# Mutating a minibinder against a polyketide cyclase/dehydrase

The starting design is an 89-residue minibinder that rests against its target, a polyketide cyclase/dehydrase, mainly through a loop and its second and third helices. All structures and outcomes here are computed, not measured: binding effects are predicted by evaluating modelled interfaces.

Target sequence: MTGTEKRSRHIGVHIDRPVDEVYAYASDPANLPAWARGLGGSIEKRGEQWVAESSPMGRVVVSFAPLNAFGVLDHDVTLPSGETVHNPFRVIADGAGTEAVFTLRRQPGTTDAEFERDAAMVVADLVRLKELLETAVSA

Starting binder: MRRREELTPEEREEEREEEEEVREEVRELIELFERYEGYLDELPYGISALRSYKTKKQLYEMLSNLIKYYEGKSPDFARALRRLRRRVR

In silico complex, binder last:
């Protein structure tokens, strides 16, 4: 029985930019390679799907929740194995800024040390998103 | 075509045994990644991505993709991946 693996971690970062700005950036899948690692540096729209062809693991498919007014950035990632991972992701107003919150779900069989390393990688991704948005020069 | 819940008890046990063998092989892969600073950071979910693979077929395909990606970056790492893949079939 492996039911004890259900622990989640809600990992947040404060971004000193308005929530609508953060949502507009993070909701565009074309921006993913700039801040989220693991996609091989590019992603392209293929029909109704977004596909990263050059990831180290092979072809990865990303599907976002529909655009919405509630800060929902939930997305599914399908690995070449055929496994689909659902990632809850939210942006929430926090004063004049934003709290971005990613929910990392523990994979069955993952040790505590392995989970902490995965959590650290999520933190690093969120920090990159924060840095991009807080230091961005309007294009 | 046969759904998972239609497996015989013997087929279910074989599946569990394969999953355990794959988990052992994945552990070795993780240890290999830890010896090469920064390579684990290039994976979509780091360690979780590696542990999502449950069958020998899936693991073989993942190793093949990793070999292709890394062979130009690190011949030593690619060679180690090839040794591991040989054991998986």
């Amino acid at each position: 029985m492996t039911g004890t693996e259900k622990r989640s971690r809600h990992i947040g970062v404060h971004i000193d930019r308005p929530v609508d700005e953060v949502y507009a950036y993070a909701s565009d899948p074309a921006n993913l390679p700039a801040w989220a690692r693991g996609l091989g540096g590019s992603i392209e729209k293929r029909g109704e799907q977004w596909v990263a062809e050059s990831s180290p693991m092979g072809r990865v498919v990303v599907s976002f929740a529909p655009l919405n007014a509630f800060g929902v950035l939930d997305h599914d990632v399908t690995l070449p194995s055929g496994e689909t991972v659902h990632n809850p992701f939210r942006v929430i107003a926090d004063g004049a800024g934003t709290e971005a919150v990613f929910t990392l779900r523990r994979q069955p069989g993952t040790t505590d040390a392995e989970f902490e390393r995965d959590a650290a990688m999520v933190v690093a991704d969120l920090v990159r998103l924060k840095e991009l948005l807080e230091t961005a020069v309007s294009a | 075509m046969r759904r998972r819940e239609e497996l015989t008890p013997e087929e279910r046990e074989e599946e569990r045994e394969e999953e355990e063998e794959v988990r052992e092989e994945v552990r070795e892969l993780i240890e290999l990644f830890e010896r090469y600073e920064g390579y684990l950071d290039e994976l979509p979910y780091g360690i979780s991505a590696l542990r999502s693979y449950k069958t020998k077929k899936q693991l073989y395909e993942m190793l093949s993709n990793l070999i292709k990606y890394y062979e130009g970056k690190s011949p030593d790492f690619a060679r180690a991946l090839r040794r591991l893949r040989r054991r998986v079939r």

In the binder's loop, Leu43 and Pro44 meet target Met57, while Tyr45 lies against the target's strands. Helix 2 hydrogen-bonds to target Asp118 and forms a salt bridge with target Glu114. Helix 3 covers the target loop containing Pro56 and Met57. Each round makes one mutation in the parent, the best binder so far.

1. What does Ser74→Asn do at a loop position with no steady target contact? Predicted binding stays about the same, and the parent is kept. Asn74 finds no lasting partner either, which probably explains the indifference.

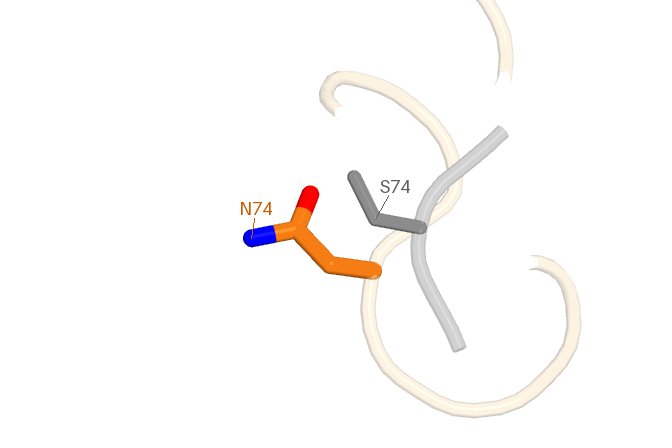
Ser74→Asn, with the old side chain gray and the new one orange; target residues, blue in close-ups, are too distant to appear. The close-ups each come from a single predicted structure, whose polar contacts are dashed; the discussion ignores those that don't recur across predictions.

2. Ser52 in helix 2 lies against target Glu83. How does Ser52→His fare? It is predicted to impair binding and is dropped. His52 reaches target Leu79, Glu83 and Val85, but the binder's loop loses packing against target Arg37, Gly38 and Pro56. The larger ring may win local contacts by shifting the loop out of place.

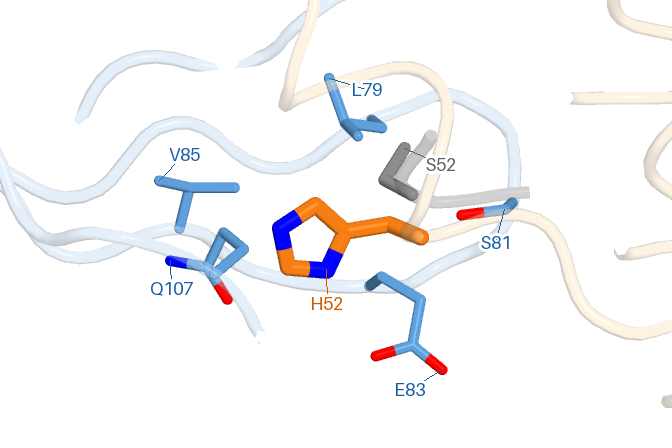
Ser52→His beside target Leu79, Ser81, Glu83, Val85 and Gln107.

3. Glu31 in helix 1 has no regular target partner. What follows from the charge reversal Glu31→Arg? The modelled interaction is essentially unchanged, so the parent stays. Arg31 also stays clear of the target. Elsewhere, salt bridges to target Arg37 and Arg117 disappear, perhaps offset by new packing from binder Ile30 and Leu43.

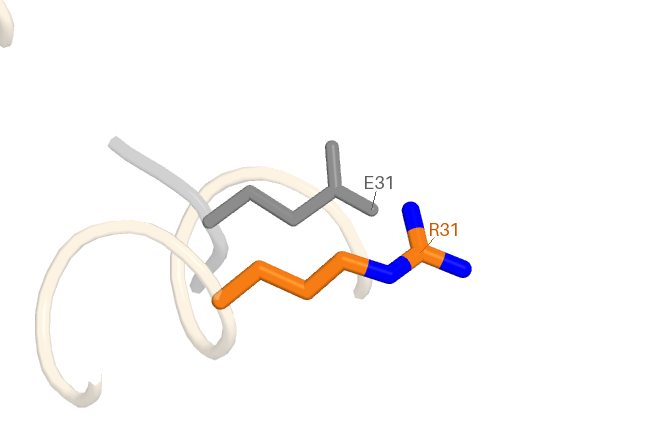
Glu31→Arg, with no target residue near enough to draw.

4. Leu50 in helix 2 touches target Met57. What is the effect of Leu50→Lys? The variant is a far poorer predicted binder and is discarded. Lys50 makes no steady target contact, and the binder's loop loses contacts with target Arg37 and Val85. A charged side chain probably cannot replace leucine's nonpolar surface beside methionine.

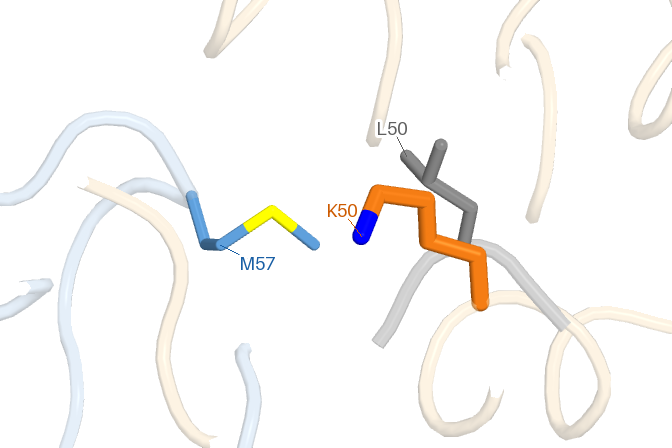
Leu50→Lys next to target Met57.

5. Tyr45 rests on target Val77, Val85 and Asn87, hydrogen-bonding to the asparagine. How does Tyr45→Met compare? It is predicted to improve binding, and this variant becomes the parent. Met45 touches the same residues without the hydrogen bond. A flexible, nonpolar chain may fit the valines better than a rigid aromatic ring does.

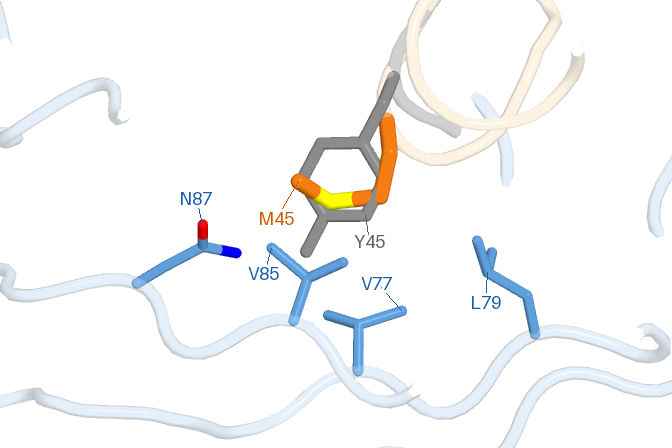
Tyr45→Met among target Val77, Leu79, Val85 and Asn87.

6. Ile30 in helix 1 only grazes target Glu114. Does Ile30→Leu make a difference? The calculation finds little to separate them, and isoleucine stays. Leu30 is just as marginal, so the branching of the side chain seems unimportant here.

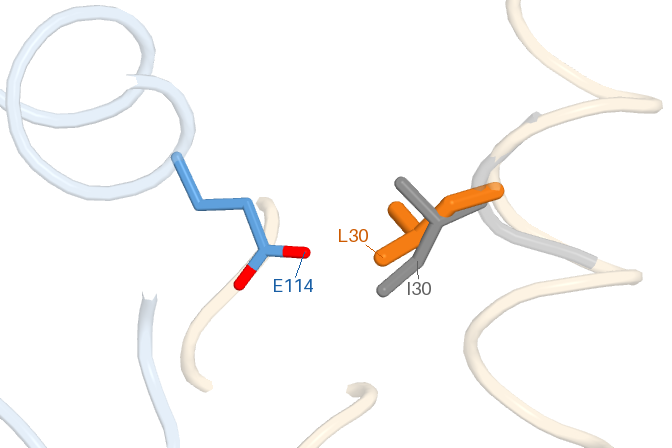
Ile30→Leu near target Glu114.

7. Ile47 in helix 2 leans on target Glu114 and Arg117, and its backbone hydrogen-bonds to target Asp118. What happens with Ile47→Ser? Predicted binding holds about level, leaving the parent in place. Ser47 gives up the packing but keeps the backbone bond and adds another hydrogen bond to Asp118. That bond, with new contacts from binder Ile30 and Arg51, may compensate.

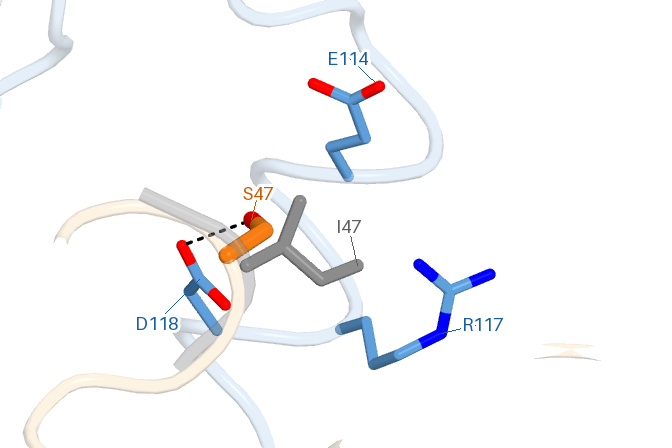
Ile47→Ser with target Glu114, Arg117 and Asp118.

8. Glu42 in the binder's loop brushes target Gly38 and Pro56. What comes of removing its charge through Glu42→Asn? The modelled interaction is about as strong as before, and the parent remains. Asn42 has the same faint contacts, suggesting that neither side chain contributes much.

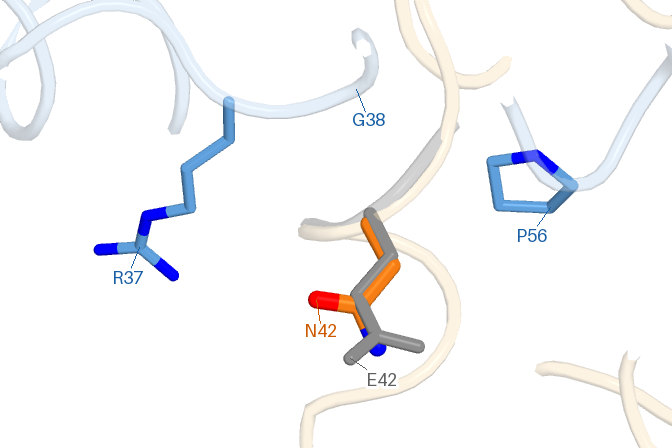
Glu42→Asn near target Arg37, Gly38 and Pro56.

9. Leu43 sits against target Pro56 and Met57. Where does Leu43→Tyr lead? It is predicted to diminish binding and is set aside. Tyr43 contacts target Met121 instead. The larger ring probably fits poorly in leucine's place, and its new partner apparently does not repay the loss.

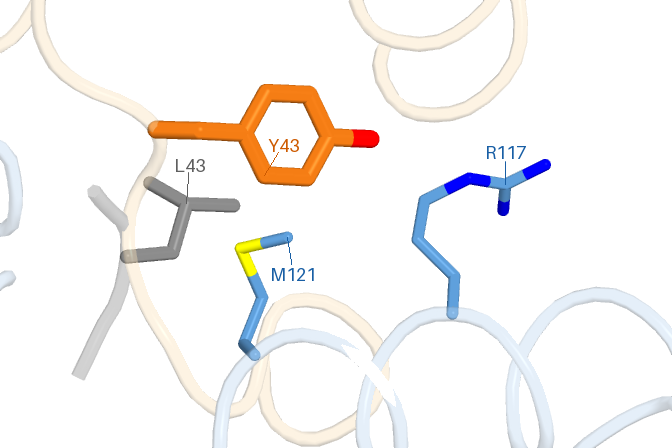
Leu43→Tyr with target Arg117 and Met121, the old binder laid onto the new pose.

10. Tyr69 in helix 3 covers target Ser55 and Pro56. How does Tyr69→Leu turn out? The modelled interaction gets weaker, so tyrosine stays. Leu69 reaches only Pro56, and binder Asn65 loses its packing and hydrogen bond with target Met57. Despite some gains elsewhere, leucine seems less able than the broad ring to seat helix 3.

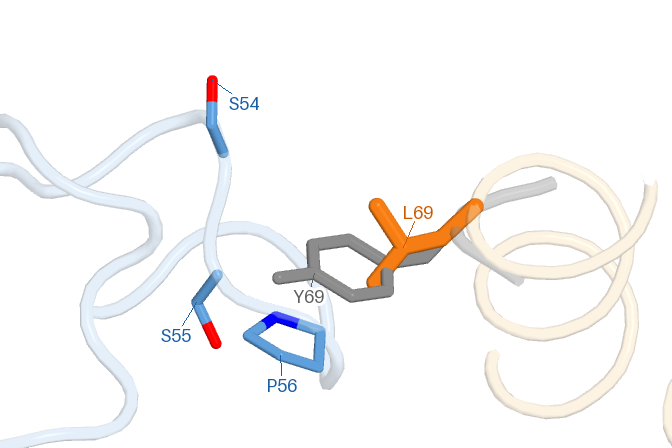
Tyr69→Leu beside target Ser54, Ser55 and Pro56.

11. In the current parent, Ser52 touches target Glu83 and hydrogen-bonds to target Ser81. What does Ser52→Gly bring? It is disfavored by the calculation and dropped. Gly52 merely skims target Ser81, Glu83 and Gln107. Glycine lacks the hydroxyl and can loosen a helix; together with the histidine result, this suggests a site suited to a small polar side chain.

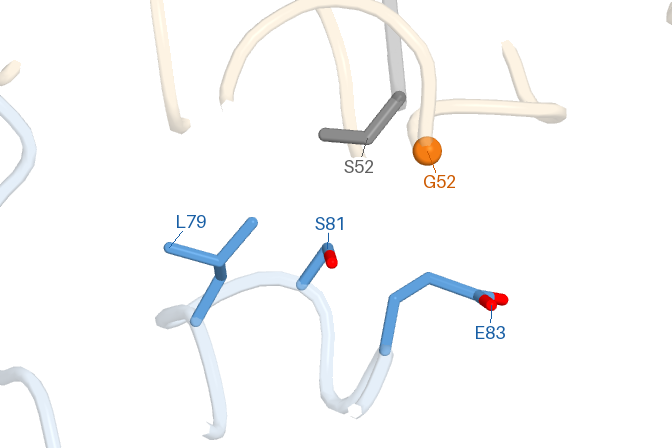
Ser52→Gly with target Leu79, Ser81 and Glu83.

12. The binder's Asp41 now lies against target Met121. What results from Asp41→Ser? Predicted binding hardly moves, and aspartate is retained. Ser41 has only glancing contact with target Arg37, Gly38 and Met121, but binder Leu40 takes up packing against Met121, possibly making up the difference.

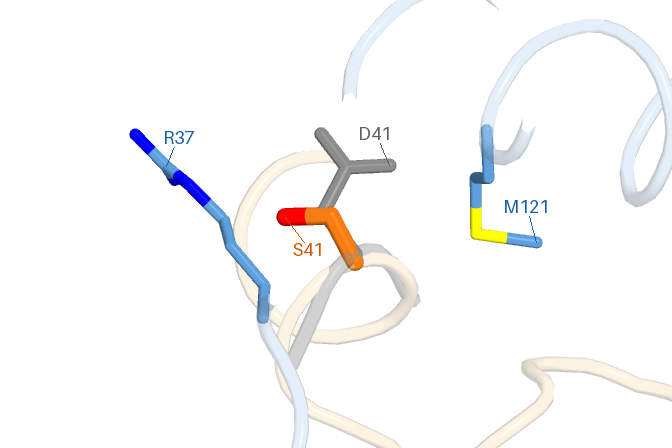
Asp41→Ser near target Arg37 and Met121.

13. Ile47 still contacts target Glu114, Arg117 and Asp118. How does Ile47→Arg do among these charges? It yields a poorer predicted binder and is rejected. Arg47 forms a salt bridge with Asp118 and a hydrogen bond to the backbone of Glu114, but approaches the positive Arg117, while binder Ser48 loses its hydrogen bonds to Asp118. Repulsion and those lost bonds, neither seen with serine, probably outweigh the gains.

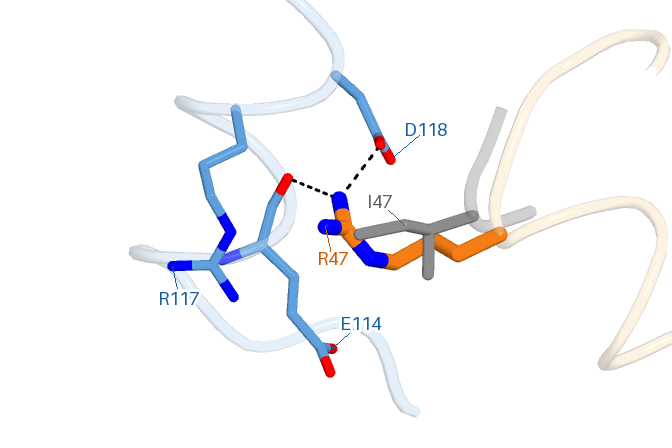
Ile47→Arg among target Glu114, Arg117 and Asp118.

14. Gly46, just before helix 2, lightly touches target Asp118 and Met121. What is the consequence of Gly46→Ile? It is predicted to impair binding severely, and glycine stays. The variant cannot be placed on the target with confidence, so its contacts offer no explanation. Isoleucine may crowd the interface or resist a backbone shape that glycine adopts easily.

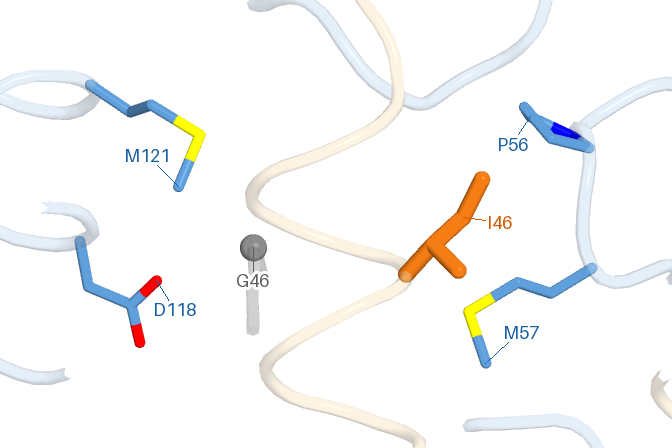
Gly46→Ile laid onto the earlier design's pose, with target Pro56, Met57, Asp118 and Met121.

15. Gln58 in helix 3 scarcely reaches target Ser81 in this parent. What about Gln58→Asn? It is predicted to boost binding and joins Met45 in the new parent. Asn58 settles against Ser81, binder Ile30 meets target Glu114, and binder Arg51 gains contact with target Gln107 and a hydrogen bond to the backbone of target Gly109. The shorter amide may let the binder sit more snugly.

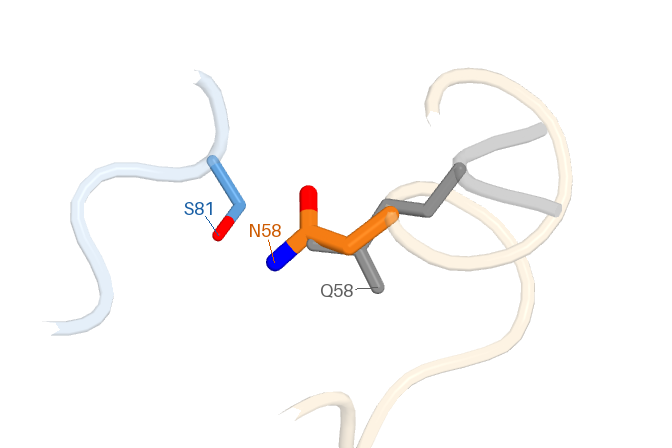
Gln58→Asn next to target Ser81.

16. Met45 now rests on target Val77 and Val85. With Asn58 present, how does the reversion Met45→Tyr fare? The modelled interaction gets much weaker, so methionine remains. Tyr45 touches only Val85 and does not regain its hydrogen bond to target Asn87, while binder Asp41, Leu43 and Arg51 lose contacts. As in round 5, the ring appears to be the more awkward fit.

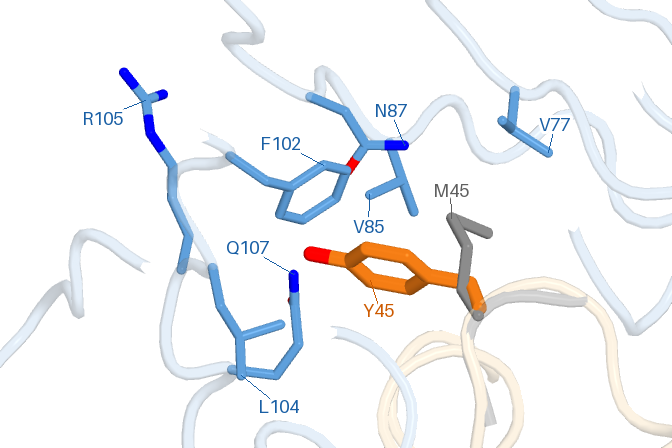
Met45→Tyr with target residues including Val77, Val85 and Asn87.

17. Leu66 in helix 3 presses against target Pro56 and Met57. What does Leu66→Met change? It is predicted to diminish binding and is not kept. Met66 trades that packing for a backbone-to-backbone hydrogen bond with Pro56, and binder Leu43 also loses touch with Pro56. Other contacts come and go, but leucine's branched shape probably suits this target loop better.

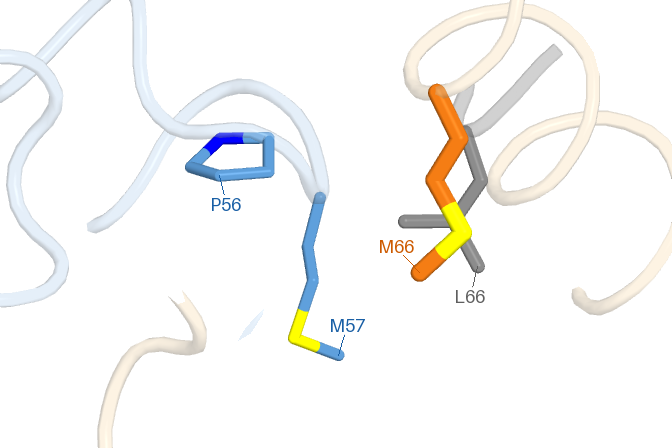
Leu66→Met beside target Pro56 and Met57.

18. Ile30 now lies against target Glu114. How does Ile30→Tyr compare? The calculation disfavors it, and the parent stands. Tyr30 touches the same residue, so the contacts do not explain the result. Since leucine is tolerated in round 6, aromatic bulk is one possible cause.

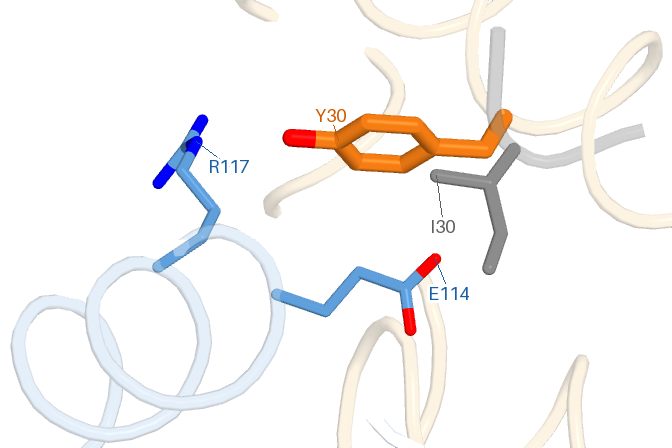
Ile30→Tyr near target Glu114 and Arg117.

19. Arg51 in helix 2 lies along target Gln107, Gly109 and Thr110, hydrogen-bonds to the Gly109 backbone and forms a salt bridge with target Glu114. What follows from Arg51→Lys? The variant is a poorer predicted binder, so arginine stays. Lys51 keeps the hydrogen bond and salt bridge but loses the packing, suggesting that arginine's broad, flat end supplies more than charge.

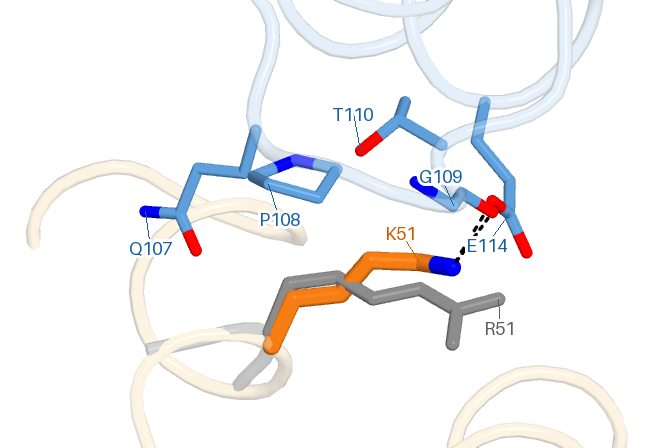
Arg51→Lys with target Gln107, Pro108, Gly109, Thr110 and Glu114.

The best design is the one from round 15, carrying Tyr45→Met and Gln58→Asn. It is a far better predicted binder than the starting design, and its interface is modelled with confidence.

Final binder: MRRREELTPEEREEEREEEEEVREEVRELIELFERYEGYLDELPMGISALRSYKTKKNLYEMLSNLIKYYEGKSPDFARALRRLRRRVR

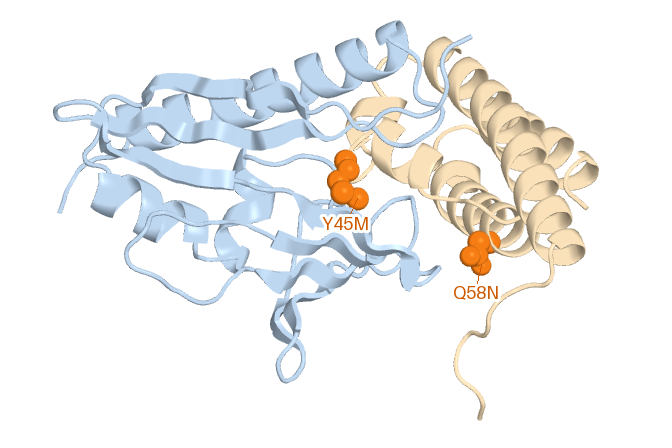
The final complex, with the target pale blue, the binder pale orange, and the side chains from Tyr45→Met and Gln58→Asn as orange spheres.

Against this target, the predictions favor well-fitted nonpolar cover around target Pro56 and Met57: leucine at binder positions 43, 50 and 66, and tyrosine at 69. They prefer flexible methionine at 45 over target Val77 and Val85, glycine at 46, and compact polar residues, Ser52 and Asn58, near target Ser81. Helix 2 does best with Arg51 spanning target Glu114 and the nearby loop, and apparently with positions 47 and 48 hydrogen-bonded to target Asp118; either isoleucine or serine serves at 47.

Binder positions 31, 41, 42 and 74 tolerate the mutations tried. The calculations discourage added bulk at 30, 43, 46 and 52, positive charge at 47 or 50, and removal of the side chain at 52. Even conservative swaps at 51 and 66 carry a predicted cost, and a new hydrogen bond or salt bridge need not repay the contacts it displaces.